A minibinder for ribosomal protein uL23c

The target is large ribosomal subunit protein uL23c.

Target sequence: MRLDQIKKLVVTEKSVRLFENQQYVFDVDPSLNKTEIRNFVEKHFKVNVTSVNTHRLPSKRTKGRTKATKRAIVTLAPGNSLSILGEQGLETQSNQ

Starting minibinder: SHEEKEEILRRLARLSRKFKKLRKKSKDKKIKRIIRKILRQMRKEQYILEEIEDEDDEEKLYILMFFLNFFEEFFKIIRKLIRRNQ

Computed backbone of the complex, before any changes:
């Protein structure tokens, strides 16, 4: 599996609510399945993934220059957030 | 590379300052809390990057750039939300 198969994190006005609920939306290569997406996120972001829901985005209105894209909604375990190190839970400086 | 590492650190510091200023402008407690979470996450990325001994680790640098781009876009959206709540 290649790193560039995970194309971007989707950021919209709704992303603020998803971020509060430990949910992140990725645009990924359509060839990836849920297991591959889960493994990528868990390994590279060092988090526990509770669920992955996917759907394909249609190639709308735009001519064939737009590549097909699969959208994945990844839900993390409580207290987890995306980072290189991950949310390890014990690294805290307790005072905010 | 060392140059890539330094560029990422510089961009993280700049964005952190932008988020801190944006937090002061907002009167919405939910938005302030979200910004605080983002700032905390960016600090974690800075610590990780500063401790990387293999500056040629392409995967880690790619993921860091991925986060940096995400945070920059998120900043734009939060700024819009703050303006609309005025």
């Amino acid at each position: 599996m290649r790193l560039d198969q995970i194309k971007k994190l989707v950021v919209t006005e709704k992303s603020v609510r998803l971020f509060e609920n430990q949910q992140y939306v990725f645009d990924v290569d359509p060839s990836l399945n849920k297991t591959e997406i889960r493994n990528f996120v868990e390994k590279h972001f060092k988090v526990n993934v509770t669920s992955v829901n996917t759907h394909r985005l249609p190639s709308k209105r735009t001519k064939g220059r737009t590549k097909a894209t699969k959208r994945a909604i990844v839900t993390l375990a409580p207290g987890n957030s995306l980072s290189i190190l991950g949310e390890q839970g014990l690294e805290t400086q307790s005072n905010q | 590379s060392h140059e890539e590492k330094e560029e990422i650190l510089r961009r993280l510091a700049r964005l952190s300052r932008k988020f801190k200023k944006l937090r002061k402008k907002s009167k919405d407690k939910k938005i302030k809390r979200i910004i605080r979470k983002i700032l905390r996450q960016m600090r974690k990325e800075q610590y990780i990057l500063e401790e990387i001994e293999d500056e040629d680790d392409e995967e880690k640098l790619y993921i860091l750039m991925f986060f940096l781009n995400f945070f920059e876009e998120f900043f734009k959206i939060i700024r819009k939300l703050i303006r609309r709540n005025q």

All structures and effects described here are computed predictions about the binding interface, not measurements.

The first step is Ile63→Leu, on the binder's third helix, where isoleucine touches the target's His44, Phe45 and Ile84. The substitution is predicted to be tolerated. Leucine keeps the same partners, as suits an equally large hydrophobic side chain. The starting design stays.

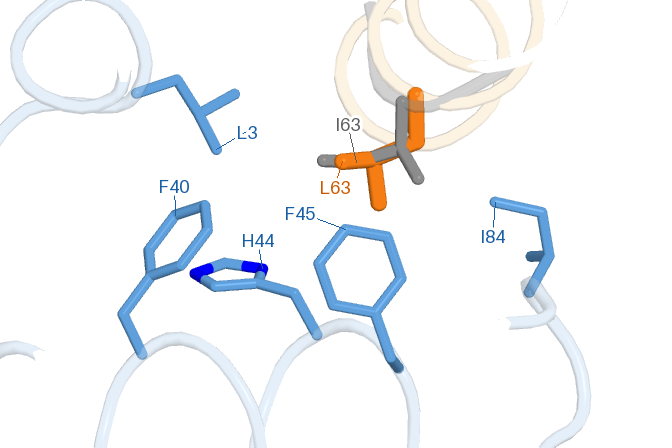
Ile63→Leu near target His44, Phe45 and Ile84, with the old side chain gray, the new one orange and target residues blue. Here and below, any dashes link polar atoms that lie close in one sampled model; some don't hold up in repeat predictions, and the text doesn't count them.

Next comes Ile34→Val/Arg36→Met, on the second helix. Ile34 lies against target Val16, Phe19 and Glu20, while Arg36 has no lasting partner on the target. Predicted affinity is about unchanged, and neither substitution is kept. The shorter valine loses Phe19, apparently at little cost, and methionine stays clear of the interface.

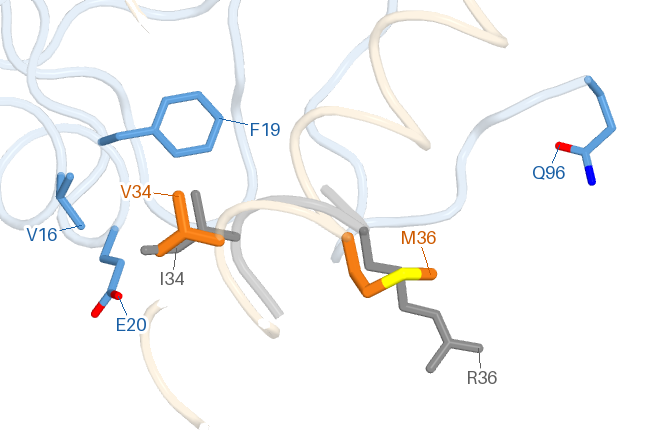
Ile34→Val/Arg36→Met with target Val16, Phe19 and Glu20.

In Glu45→Arg/Leu64→Asp, both original residues touch target Ile84. Glu45, on the second helix, also hydrogen-bonds to its backbone and contacts Ser83. The pair is predicted to be severely damaging and is dropped. No reliable binding arrangement emerges. Reversing the charge beside this loop or placing a carboxylate against its hydrophobic isoleucine could each be responsible.

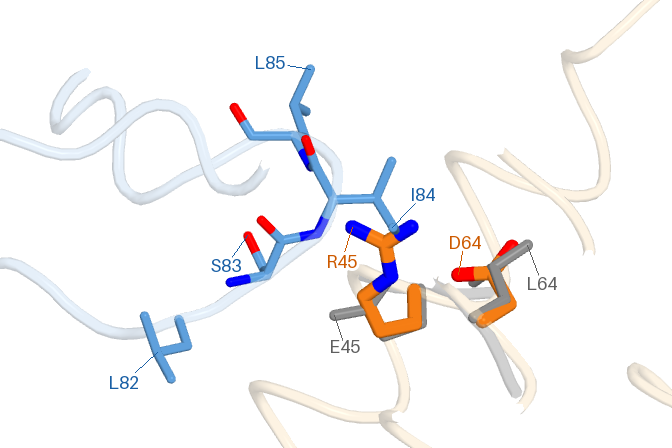
Glu45→Arg/Leu64→Asp, laid onto the earlier design's pose, near target Ser83 and Ile84.

Glu45→Arg/Ile77→Val combines the same charge reversal with a smaller residue on the third helix, where Ile77 meets target Val11, Thr12 and Glu13. Predicted affinity decreases, so the starting design remains. The binder's placement is again uncertain. Arg45 is the common suspect in these two steps, although it is never tested alone.

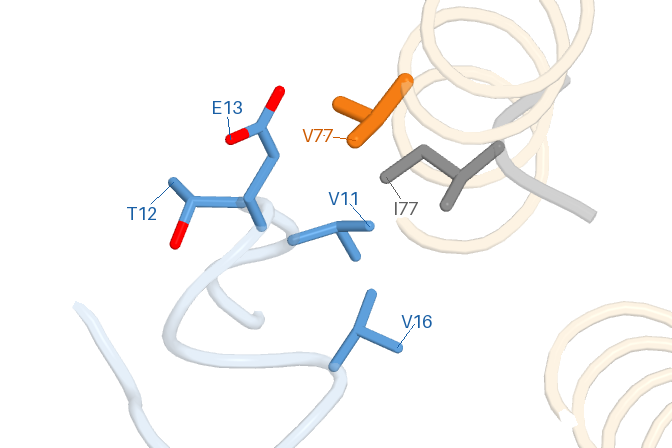
Ile77→Val near target Val11, Thr12 and Glu13.

Lys44→Tyr/Glu45→Asp alters neighboring binder residues. Lys44 forms salt bridges with target Glu87 and Glu91, and Glu45 holds the loop at Ile84. The change is predicted to be harmless but brings no gain and is not kept. Tyrosine rests against Glu87, aspartate only grazes Ile84, and binder Arg33 loses its salt bridge to target Glu20. These polar links seem dispensable, perhaps because water competes for them.

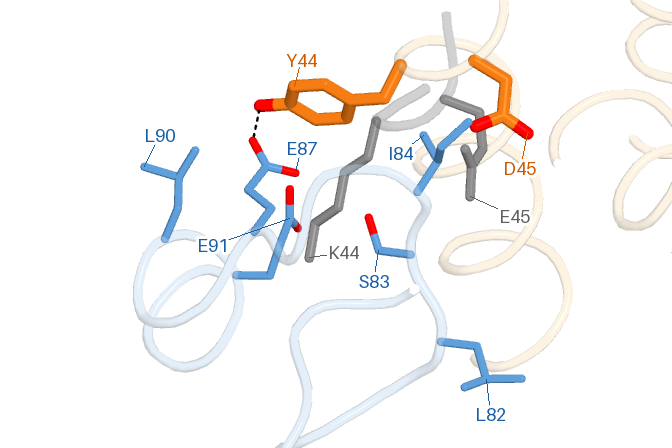
Lys44→Tyr/Glu45→Asp near target Ile84, Glu87 and Glu91.

Phe66→Met changes a third-helix residue that sits against target Ile6, Lys8, Leu9, Phe26 and Phe45. It is predicted to be advantageous, and this becomes the best design so far. Methionine keeps all but Phe45. Nearby, binder Ile63 gains target Phe40, Phe67 gains Leu9 and Phe70 gains Val10, though some contacts farther along the helix lapse. A flexible hydrophobic chain probably lets this stretch settle more comfortably than a rigid ring does.

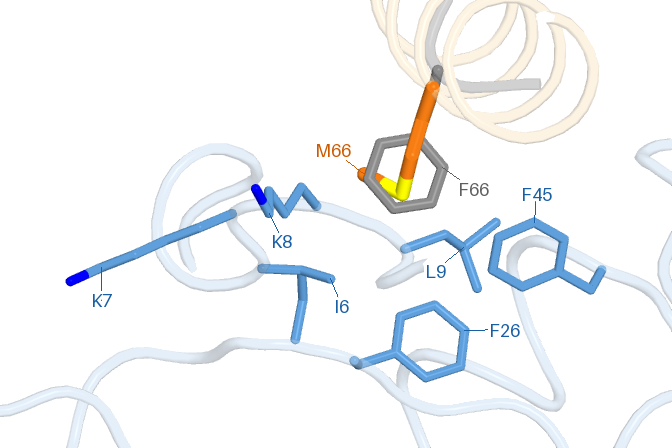
Phe66→Met with target Ile6, Lys8, Leu9, Phe26 and Phe45.

The next step is Tyr47→Gln/Phe70→Asp. Binder Tyr47 makes no consistent target contact, whereas Phe70 covers the target's Leu9, Val10 and Val11. Predicted affinity decreases sharply, and the pair is discarded. The complex can no longer be modelled with confidence. Asp70 is the likelier cause, since it brings a charge to a nonpolar patch, but a contribution from Gln47 cannot be excluded.

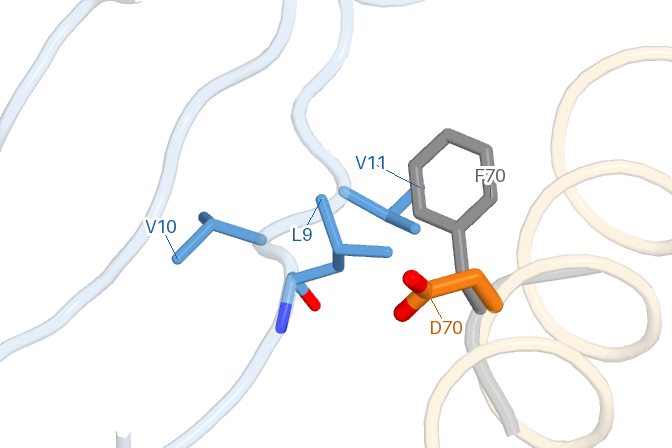
Phe70→Asp, laid onto the earlier design's pose, beside target Leu9, Val10 and Val11.

Ile34→Lys revisits a binder residue that now touches target Phe19 and Glu20. This is predicted to be harmful and is not kept. Lysine makes only glancing contact with Phe19 and forms no salt bridge with Glu20. The binder shifts, breaking its links from Lys30 to target Glu20, Ile38 to Phe19 and Gln41 to Leu82. Given the earlier tolerance of valine, the position seems to prefer a compact nonpolar residue.

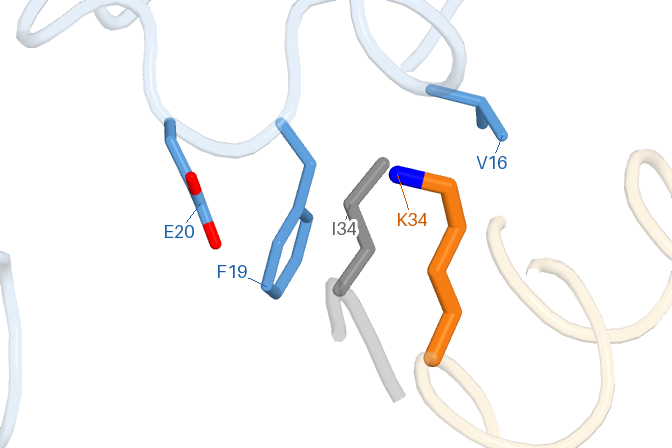
Ile34→Lys near target Val16, Phe19 and Glu20.

Glu73→Leu replaces a charged third-helix residue lying against target Val11. The substitution is predicted to be strongly damaging, so glutamate stays. Leucine still touches Val11 and neighboring binder residues gain contacts, while the distant salt bridge from binder Lys30 to target Glu20 disappears. The contacts do not explain so large a loss.

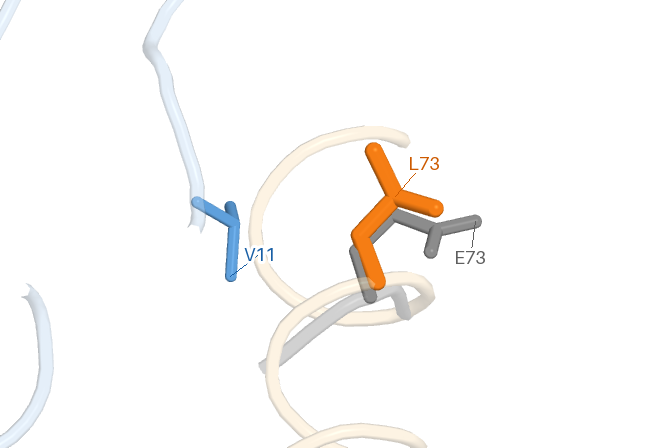
Glu73→Leu beside target Val11.

Leu64→Ser acts on a binder residue resting on target Ile84. Predicted affinity decreases, and leucine is retained. Serine scarcely reaches Ile84, and contacts reshuffle around binder Phe70 and Phe74. A small polar side chain probably leaves the target's isoleucine poorly covered, which would also fit the earlier result involving Asp64.

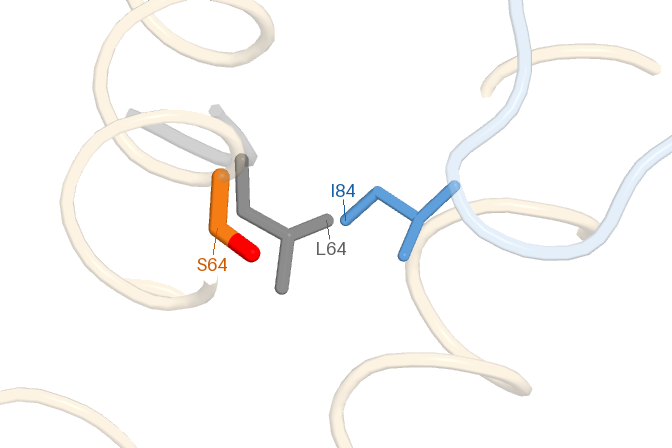
Leu64→Ser beside target Ile84.

With Phe67→Leu, the step changes a third-helix ring set among target Leu9, Phe45, Leu82, Ser83 and Ile84. It is predicted to be helpful and joins Met66 in the best design so far. Leucine retains only Phe45 and Leu82, while binder Phe70 now reaches target Tyr24. The smaller residue may relieve crowding, showing that fit can matter more than how many neighbors a side chain touches.

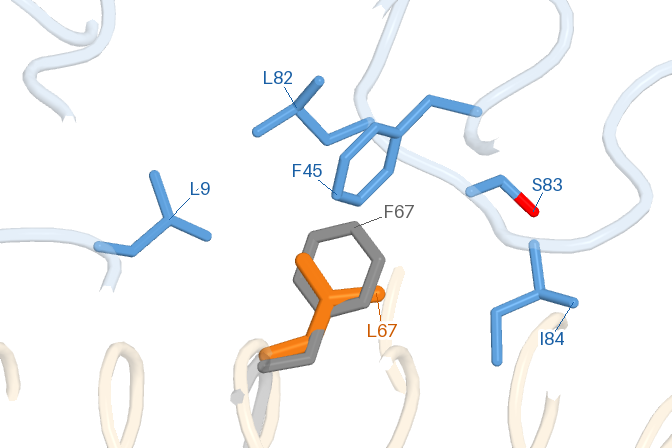
Phe67→Leu among target Leu9, Phe45, Leu82, Ser83 and Ile84.

Ile48→Glu introduces a charge on the second helix, where isoleucine contacts target Ile84 and Leu85. The model predicts it to be tolerated, with no clear gain, and it is not adopted here. Glutamate touches the same residues, plausibly using its methylene groups while its carboxylate stays in water.

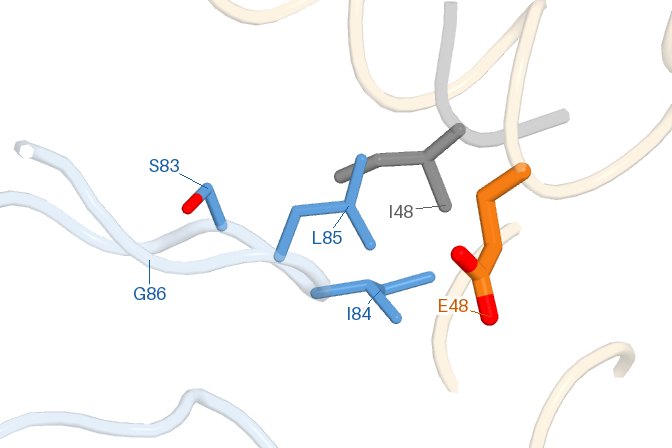
Ile48→Glu near target Ile84 and Leu85.

Met66→Glu/Phe74→Tyr changes two sites on the third helix. Met66 contacts target Ile6, Lys8, Leu9 and Phe26, and Phe74 contacts Ser15, Val16 and Phe19. A large decrease in predicted affinity rules the pair out. No dependable model of the complex results. Both substitutions add polar groups to largely hydrophobic surroundings, so either could be at fault.

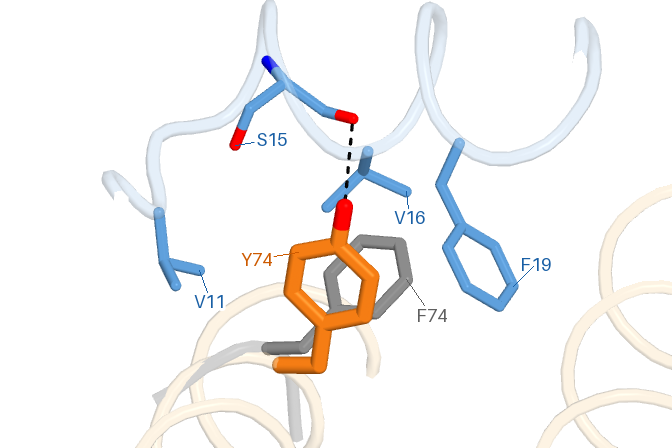
Phe74→Tyr near target Val11, Ser15, Val16 and Phe19.

Gln41→Met/Phe74→Met puts methionine on each contacting helix. Gln41 hydrogen-bonds to target Ser81 and the backbone of Leu82, while Phe74 lies against Ser15, Val16 and Phe19. Predicted affinity increases, and both enter the best design so far. Met41 trades the hydrogen bonds for close contact with Phe19, Ser81 and Leu82. Met74 keeps the ring's partners and adds Val11, and binder Phe70 gains Phe19. Better enclosure of target Phe19 is a plausible reason, though neither substitution can be credited alone.

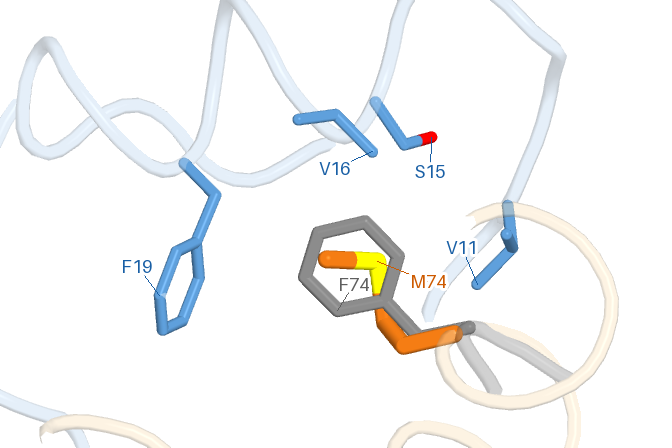
Phe74→Met with target Val11, Ser15, Val16 and Phe19.

In Arg36→Lys/Leu67→Phe, binder Arg36 is away from the target and Leu67 touches target Phe45 and Leu82. The combination is predicted to be harmful and is set aside. Lysine remains out of contact. The restored ring meets Leu9 and Phe45 but not Leu82, and binder Met41 loses target Ser81. This agrees with the earlier preference for leucine at 67, suggesting that the ring is too bulky.

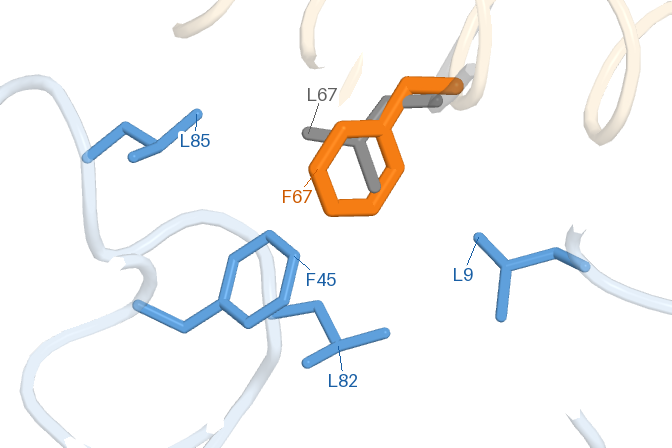
Leu67→Phe near target Leu9, Phe45 and Leu82.

Met74→Ile/Leu81→Gln involves the far end of the third helix. Met74 spans target Val11, Ser15, Val16 and Phe19, and Leu81 touches Val16. The pair is predicted to be highly damaging and is dropped. Isoleucine only brushes Val11, and glutamine makes faint contact with Glu13 and Val16. Isoleucine may lack the reach of methionine or phenylalanine, and glutamine is a poorer partner for valine, but their effects cannot be separated.

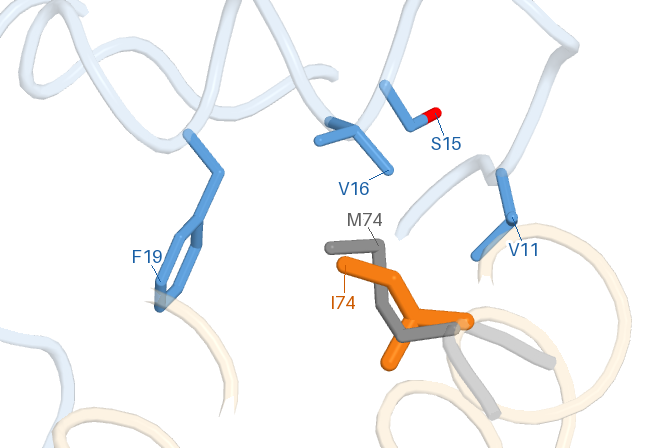
Met74→Ile near target Val11, Ser15, Val16 and Phe19.

Next is Met41→Trp/Ile63→Asn. Binder Met41 touches target Phe19, Ser81 and Leu82, while Ile63 sits among Phe40, His44, Phe45 and Ile84. Predicted affinity decreases steeply, and neither is kept. Tryptophan adds Tyr24 and a hydrogen bond to the Leu82 backbone, and asparagine hydrogen-bonds to His44 but loses Phe40. Binder Met66 and Leu67 also lose contacts. The new bonds may not repay the cost of burying an amide or accommodating a large ring.

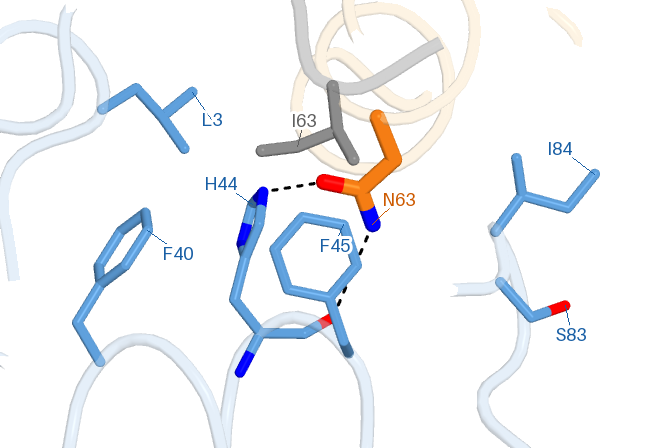
Ile63→Asn among target Phe40, His44, Phe45 and Ile84.

Met66→Gln swaps in a side chain of similar length where methionine contacts target Ile6, Lys8, Leu9 and Phe26. It is predicted to be very harmful, so methionine stays. Glutamine merely skims Lys7, Lys8 and Leu9. This single substitution suggests that the site needs hydrophobic character as well as flexibility, consistent with the earlier loss involving Glu66.

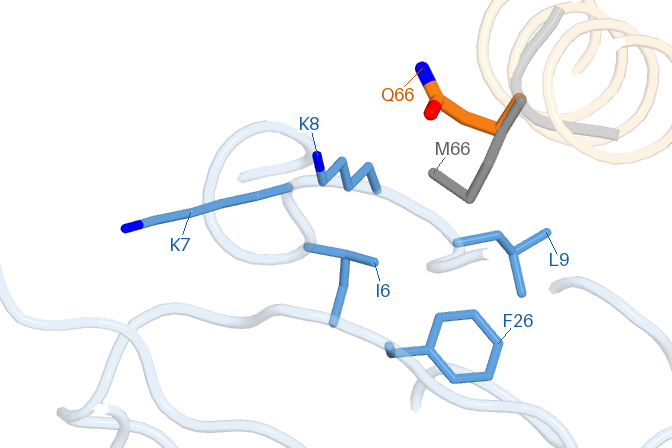
Met66→Gln near target Ile6, Lys8, Leu9 and Phe26.

Ile48→Glu/Ile63→Leu combines two substitutions previously tried separately. Binder Ile48 touches target Ile84 and Leu85, and Ile63 touches Phe40, His44, Phe45 and Ile84. Together they are predicted to be advantageous, and both are kept. Glu48 moves toward Leu85 and Gly86, and Leu63 adds Leu3. Binder Arg33 and Lys37 form salt bridges with target Glu20 and Glu91, respectively, although Met66 and Leu67 lose aromatic neighbors. Each substitution was neutral in an earlier design, so the gain may depend on their pairing or on the intervening changes.

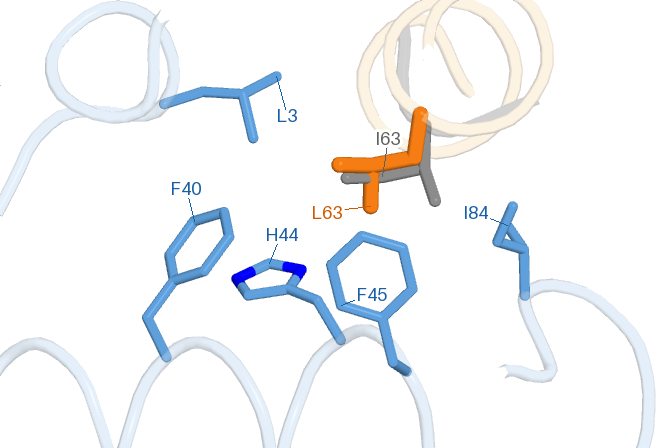
Ile63→Leu with target Leu3, Phe40, His44, Phe45 and Ile84.

The best design overall carries Gln41→Met/Ile48→Glu/Ile63→Leu/Phe66→Met/Phe67→Leu/Phe74→Met. Its interface is modelled with confidence, and its predicted affinity is far above that of the starting design.

Final sequence: SHEEKEEILRRLARLSRKFKKLRKKSKDKKIKRIIRKILRMMRKEQYELEEIEDEDDEEKLYLLMMLLNFFEEMFKIIRKLIRRNQ

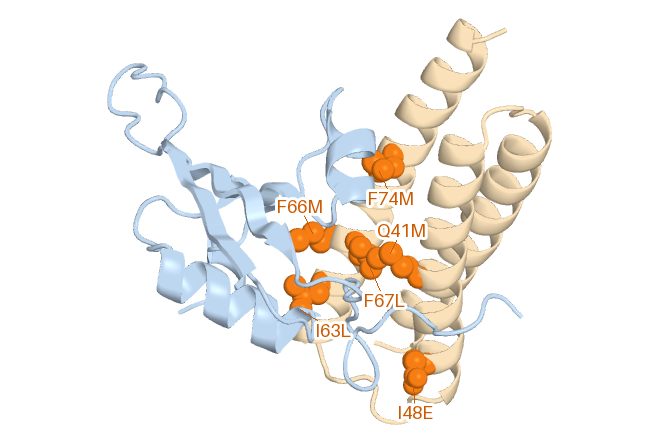
The final complex, with the target pale blue, the binder pale orange and side chains that differ from the start shown as orange spheres.

The predictions favor a binder whose third helix lays well-fitted hydrophobic side chains along this target. They favor leucine or isoleucine at 63 among target Phe40, His44 and Phe45, methionine at 66 against Ile6, Lys8 and Leu9, and leucine at 64 and 67 beside the loop bearing Ile84 and Leu85. Binder Phe70 covers target Leu9, Val11 and Tyr24, and joins Ile34, Met41 and Met74 around Phe19. Methionine at 41 and 74 is supported only as a pair.

Binder positions 44 and 48 appear more forgiving, and an acidic residue suits 45. Glu73 is worth keeping, although the reason is unclear. The predictions disfavor lysine at 34, serine at 64, glutamine at 66 and a return to phenylalanine at 66 or 67. With less certainty, because the evidence comes from paired substitutions, they also disfavor arginine at 45, polar or charged residues at 63, 70 and 81, and isoleucine or tyrosine at 74. Across the hydrophobic center, a comfortable fit appears to count for more than extra bulk or extra hydrogen bonds.